# Fitting a nanobody to methylated-DNA--protein-cysteine methyltransferase

How does a binder grip a surface where oily side chains sit right beside charges and exposed backbone? Covering nonpolar groups is favorable, but burying a polar group without a partner has a cost. The target, methylated-DNA--protein-cysteine methyltransferase, poses this problem across a helix and the loops and strand beside it. Our binder is a nanobody. Every structure and outcome here comes from computation, and none has been measured in an experiment.

The target sequence is: MINSTYYSSPIGEILLVSKDNNLIGAWFEGQKHFLSTINEELMENEDEILFKAKSWLSRYFSGEKPNINELDLKPEGTDFRCDVWHILCEIPYGETVTYKEIADKIAQKRGIDKMSAQAVGGAVGHNPISIIIPCHRVVGSDGSLTGYAGGLDKKIFLLKHENPEF

The starting nanobody is: QVQLVESGGGLVQPGGSLRLSCAASGITLDLVFTGWYRQAPGKQRELVARSFGDRYTNYADSVKGRFTISRDNDKSTVYLQMNSLKPEDTAVYYCNIAYVNRETLKAEDSWGQGTQVTVSS

The predicted pose of the binder on its target:
Amino acid sequence: MINSTYYSSPIGEILLVSKDNNLIGAWFEGQKHFLSTINEELMENEDEILFKAKSWLSRYFSGEKPNINELDLKPEGTDFRCDVWHILCEIPYGETVTYKEIADKIAQKRGIDKMSAQAVGGAVGHNPISIIIPCHRVVGSDGSLTGYAGGLDKKIFLLKHENPEF
Amino acid sequence: QVQLVESGGGLVQPGGSLRLSCAASGITLDLVFTGWYRQAPGKQRELVARSFGDRYTNYADSVKGRFTISRDNDKSTVYLQMNSLKPEDTAVYYCNIAYVNRETLKAEDSWGQGTQVTVSS
Repeated sequence: MINSTYYSSPIGEILLVSKDNNLIGAWFEGQKHFLSTINEELMENEDEILFKAKSWLSRYFSGEKPNINELDLKPEGTDFRCDVWHILCEIPYGETVTYKEIADKIAQKRGIDKMSAQAVGGAVGHNPISIIIPCHRVVGSDGSLTGYAGGLDKKIFLLKHENPEF
Repeated sequence: QVQLVESGGGLVQPGGSLRLSCAASGITLDLVFTGWYRQAPGKQRELVARSFGDRYTNYADSVKGRFTISRDNDKSTVYLQMNSLKPEDTAVYYCNIAYVNRETLKAEDSWGQGTQVTVSS
């Protein structure tokens, strides 16, 4: 049973999706790759994890720094994508890393000389759990925001929300 | 090019009110951060209030309940209504807009020159 509910955020409506009491999706309405990992019917039903995710997001937008570990996350993807998303979860609130830094960490973990920053960018852009898995914290080596599935206006919002000095 | 011009500062007695205005040109206010910061002598600049869209506002604890940020998108103007003013509110107040530069894709900040607010007992 795949459950879903909408969360009304200050920067747009977010569809939250759960399966077996794990959060599997959080998508801004109209974003790129919306529902891309879901191939079953959604039930409009707020289960326990969806309630917790709404509370987590409300605390986040109020200026708190809720811990990702409060939520049971199960993003679906290839091994490569899941490895990237795990690294994203390690980026501290209010900080950024570059696509190259992520690629270097994947290369080190896999014992290879180089990992494609373009492939990392693809994985970052396919993050199925917006905000909570913090893909907005990844920037280009030159400091450019480059892209965001929800649009650059949302990306700058999230970065400035977390760090007014950004 | 984004330009910001503040007005409305001045000298006021404790308990008084002031309304600061910030006229913005070269940008629409719909989906950008707008804000007010202040800097007292010998102190670092600090956030006073900021907003994004219709539904996000954030205030420093020291001004919560006394100050209100607002905007008029048609006039491209940001406001700060300051009520129940205290001597510790004395500072230069700066308007700020944060946006994405469309050519570089980088976050940029534009700042006004500042307007002095003095609350004297």

Residues are numbered sequentially along each chain, with no antibody numbering scheme. Each step is built on and compared with the reference, the best design up to that point.

## CDR3 beside the helix and loop

What happens when V100L and K106H go into the nanobody's CDR3 together? The result is a predicted gain, and the pair becomes part of the reference. Leu100 lies against the target's Leu152 and Ile156, as valine does, and its extra carbon may fill that nonpolar patch better. His106 keeps the lysine's hydrogen bond to the backbone of target Asp142 and adds one to the backbone of Ser144. Elsewhere, binder Leu31 loses touch with target Asp153. We cannot divide the credit between the substitutions.

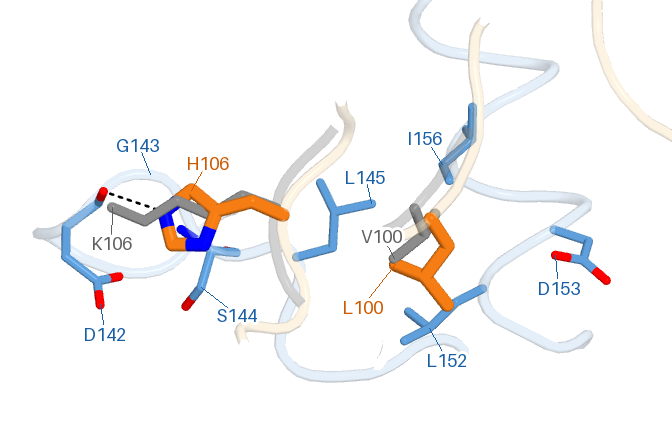
V100L and K106H near target Leu152, Ile156 and Asp142 to Leu145, with old side chains in gray, new ones in orange and target residues in blue. Only one of the repeated predictions is pictured each time, with dashes for its possible hydrogen bonds; some don't hold up in repeat predictions, and the text doesn't count them.

## CDR2 and the target's helix and strand

How does the design respond to F52V in CDR2? It ranks far lower. The binder's Phe52 spans the target's Ile11 and Phe157, whereas valine reaches only Phe157. Both side chains are nonpolar, so the likely problem is size.

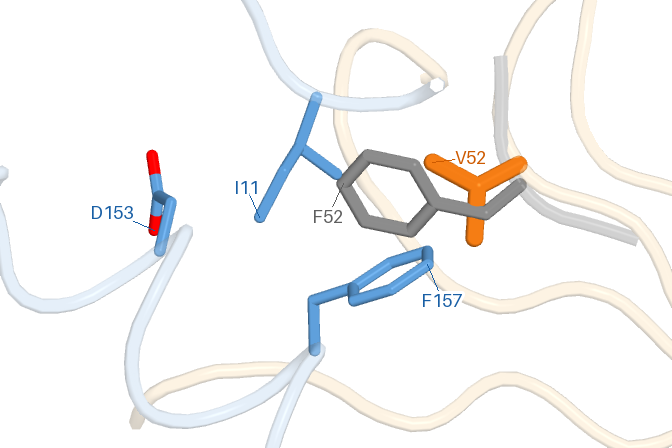
F52V beside target Ile11, Asp153 and Phe157.

What about replacing two CDR2 arginines, with R50L and R55Y? The predicted loss is large. In the reference, Arg50 hydrogen bonds to the backbone of target Lys160 and His161 and rests against Pro164, while leucine only leans on Lys160. Arg55 hydrogen bonds to target Ser8 and Ser9, while tyrosine finds no lasting partner. Losing either set of bonds could contribute.

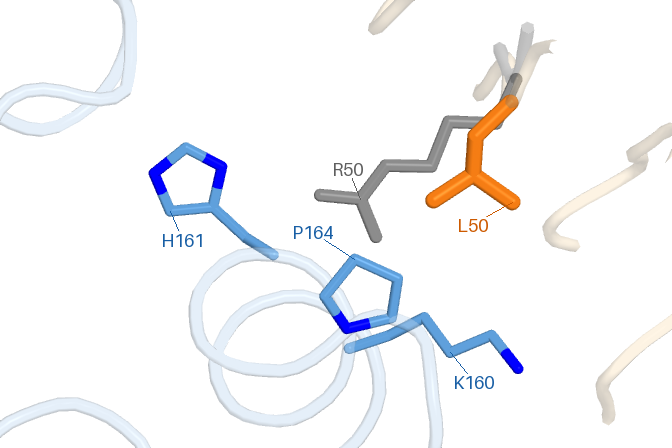
R50L beside target Lys160, His161 and Pro164.

And if position 50 changes alone, with R50I? Predicted affinity is lower. Isoleucine cannot offer arginine's hydrogen bonds and makes no consistent contact with the target. Giving up those interactions with nothing in return plausibly explains the drop.

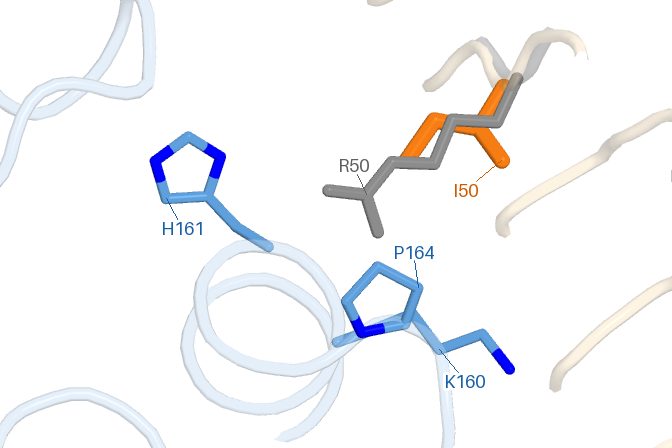
R50I beside target Lys160, His161 and Pro164.

## Along CDR3

What does T104Q do in CDR3? The predicted effect is neutral, and the reference keeps Thr104. Threonine and glutamine both merely graze target Ser144, so this position probably contributes little. A new contact between binder Phe33 and target His161 brings no evident benefit.

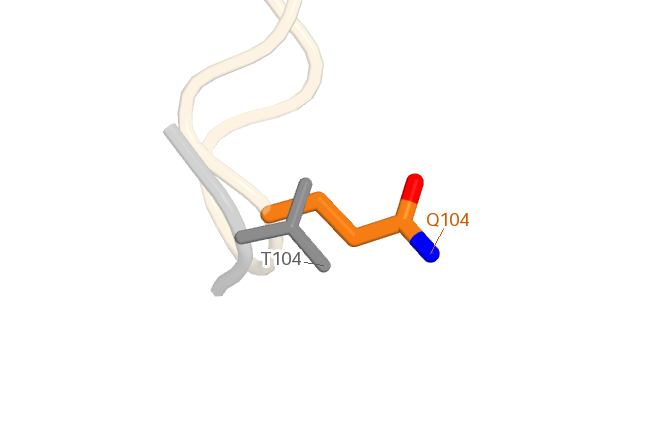
T104Q, with no target residue close enough to be drawn.

How does A98N fare, nearer the start of the same loop? It ranks lower. Alanine and asparagine both sit against target Lys160, so the contacts alone do not explain this. One possibility is that the polar amide is poorly suited to a spot near the target's nonpolar Ile156 and Phe166.

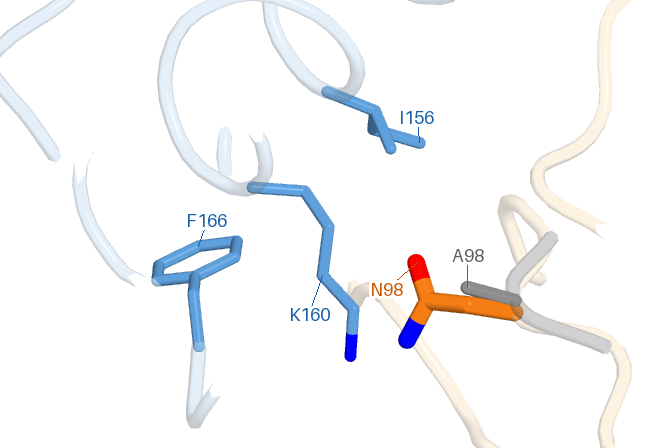
A98N among target Ile156, Lys160 and Phe166.

What if one ring replaces another, in H106Y? That brings a predicted loss. Tyrosine keeps the hydrogen bond to the backbone of target Asp142 and adds a bond to its side chain, and binder Leu31 touches Asp153 again. But histidine's bond to the backbone of Ser144 disappears. That bond, or the smaller ring's fit, may be worth more than the additions.

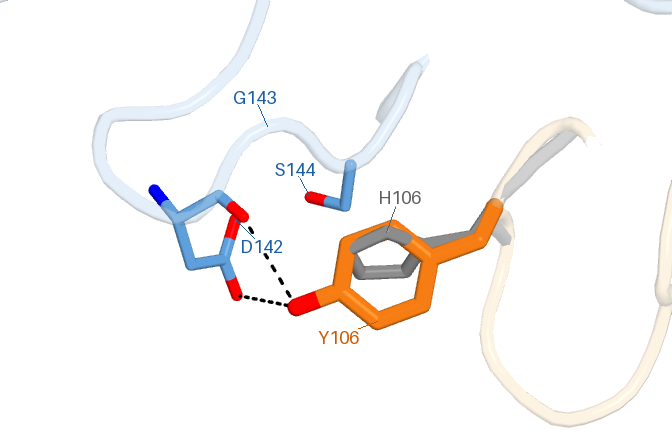
H106Y against target Asp142, Gly143 and Ser144.

## Across the binding face

What follows from F33R in CDR1 together with R55H in CDR2? Predicted affinity is much lower, and the model cannot place the nanobody with confidence. In the reference, Phe33 covers target Phe157 and Lys160, so an arginine there would put positive charge beside a lysine. Histidine at 55 may be too short to reach target Ser8 and Ser9. Either could be responsible.

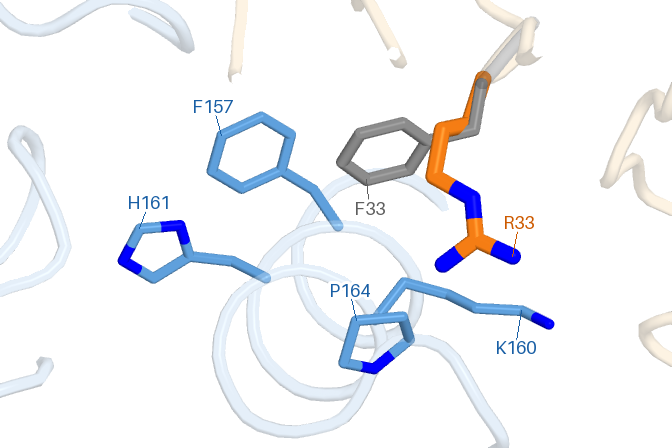
F33R, laid onto the earlier design's pose, near target Phe157, Lys160, His161 and Pro164.

Where do R50Q and Y56A take CDR2? The pair ranks far lower, with no reliable binding geometry to inspect. The reference's Tyr56 lies against target Pro10, Phe157 and His161 and hydrogen bonds to the histidine. Alanine would presumably leave that surface uncovered, while glutamine might not reproduce the backbone bonds of Arg50.

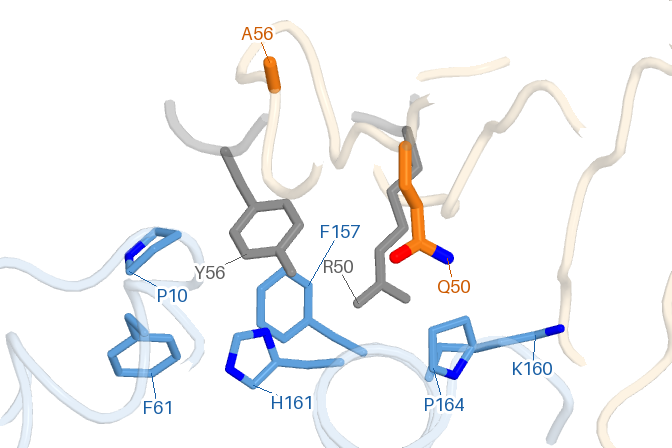
R50Q and Y56A near target Pro10, Phe157, Lys160, His161 and Pro164.

How do L105Y and D109I play out in CDR3? The predicted effect is strongly negative, and the docking is again uncertain. In the reference, Leu105 pairs its backbone with that of target Leu145, and Asp109 forms a salt bridge with target Lys160. Isoleucine cannot make that bridge, and a bulky tyrosine might disturb the pairing, but this step cannot separate the two.

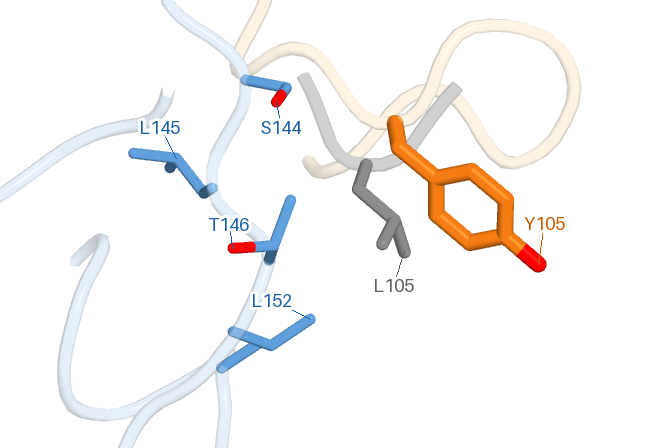
L105Y near target Ser144, Leu145, Thr146 and Leu152.

What comes of combining F33S in CDR1 with Y56F in CDR2? We see a large predicted loss, and no trustworthy arrangement of the complex. Serine removes the ring that covers target Phe157 and Lys160, and phenylalanine lacks the hydroxyl with which Tyr56 can bond to target His161. Both variants lacking Phe33 fare badly, which suggests that its ring matters, although each carries a second substitution.

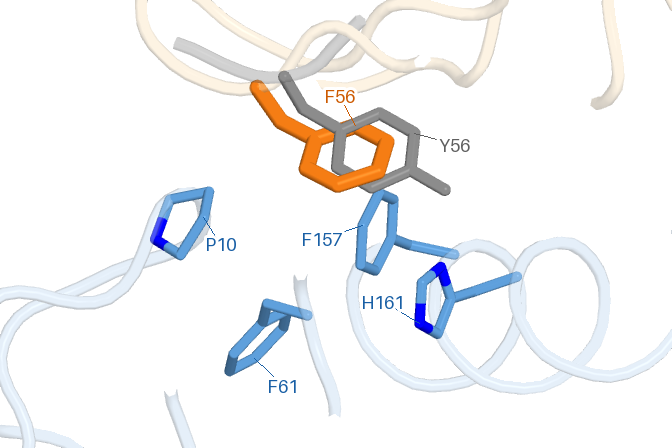
Y56F near target Pro10, Phe61, Phe157 and His161.

## CDR1 and the helix's aspartate

What is the effect of L31N in CDR1? The design ranks higher and becomes the reference. Leu31 has no persistent contact in the previous reference, whereas Asn31 settles against target Asp153. A small polar amide is probably a better neighbor for a carboxylate than leucine is, though no hydrogen bond is seen.

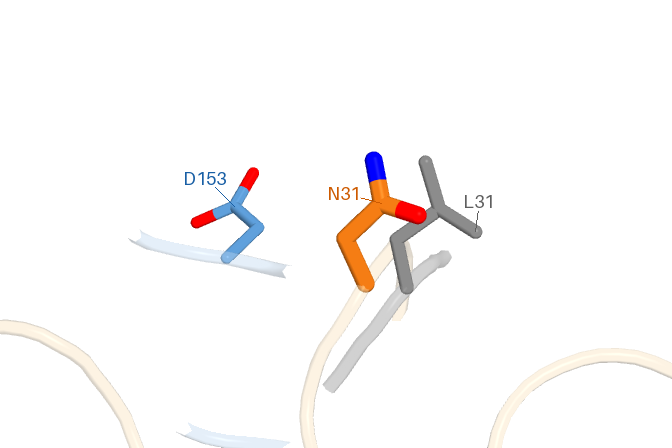
L31N beside target Asp153.

## CDR2 and CDR3 around the helix

What do R50P in CDR2 and L105M in CDR3 do together? Predicted affinity is about unchanged, so the reference stays. Proline gives up the contacts of Arg50, while methionine preserves the backbone pairing with target Leu145.

The nanobody's framework joins in: Tyr37 hydrogen bonds to target Lys160 and the backbone of Pro164, and Arg45 forms a salt bridge with Glu165. Meanwhile, binder Phe33 leaves target Phe157, and binder Arg102 loses a salt bridge with Asp153. These changes may cancel out, which suggests Arg50 is dispensable when other contacts compensate.

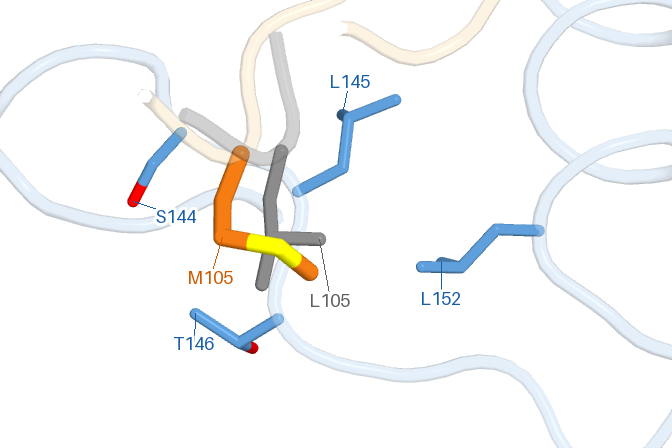
L105M near target Ser144, Leu145, Thr146 and Leu152.

What about A98L with L105V, both in CDR3? The predicted effect is positive, and both substitutions enter the reference. Where alanine touches only target Lys160, Leu98 also reaches Ile156 and Phe166. Set beside the asparagine result, this suggests a preference for nonpolar bulk. Val105 keeps the backbone pairing with target Leu145 and adds contact with Thr146, so it may share the credit.

CDR2 changes its contacts too. Arg55 gains a salt bridge with target Glu13, and Tyr56 comes off His161. Arg50 loses Pro164 and its bond to the backbone of Lys160, and now sits near that lysine's like charge.

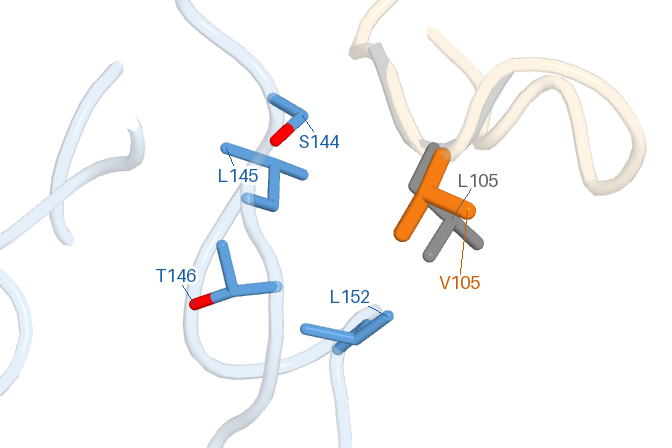
L105V near target Ser144, Leu145, Thr146 and Leu152.

What if a hydroxyl moves from one CDR2 ring to another, with F52Y and Y56F? The variant ranks lower and is set aside. Tyr52 keeps target Ile11 and Phe157 but trades its packing against Asp153 for a hydrogen bond to that residue's backbone. Phe56 keeps Pro10 and Phe157 and adds His161. Binder Arg55 loses its salt bridge with Glu13, which may contribute, but neither substitution can be singled out.

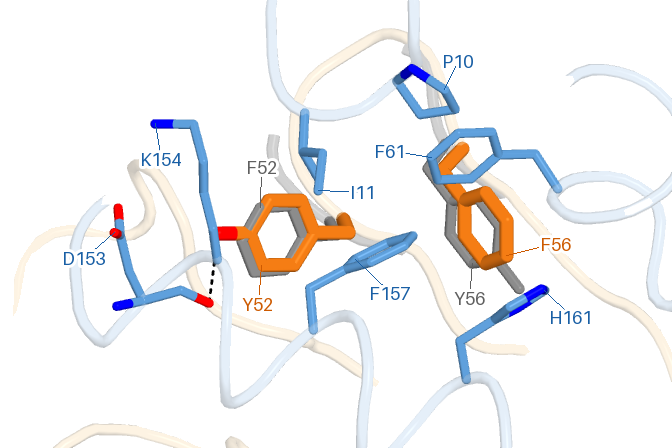
F52Y and Y56F near target Pro10, Ile11, Asp153, Phe157 and His161.

## The whole interface

The best design carries L31N, A98L, V100L, L105V and K106H. It ranks far higher than the start, and its interface is predicted with confidence.

Its sequence is: QVQLVESGGGLVQPGGSLRLSCAASGITLDNVFTGWYRQAPGKQRELVARSFGDRYTNYADSVKGRFTISRDNDKSTVYLQMNSLKPEDTAVYYCNILYLNRETVHAEDSWGQGTQVTVSS

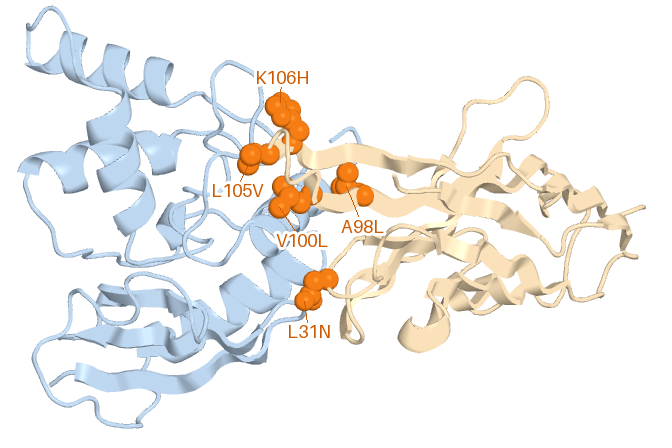
The final complex, with the target in pale blue, the binder in pale orange and side chains that differ from the start as orange spheres.

So what does this target want? The predictions favor nonpolar cover along its helix: binder Phe33, Phe52 and Tyr56 around target Phe157, and Leu98, Leu100 and Ala107 around Ile156. Among these, only positions 52 and 98 are tested alone, and they argue against shrinking the ring at 52 or placing an amide at 98.

Around that core, the predictions favor well-matched polar partners: binder Asn31 beside target Asp153, Arg55 reaching Ser8, Ser9 and Glu13, and histidine rather than tyrosine at 106 for the backbone of Asp142 and Ser144. Position 105 pairs its backbone with target Leu145 and accommodates leucine, methionine or valine, while 104 accepts glutamine as readily as threonine. The predictions discourage stripping away aromatic rings, or dropping Arg50 without compensation. A new hydrogen bond is no guarantee of a predicted gain, so weigh it against what it displaces.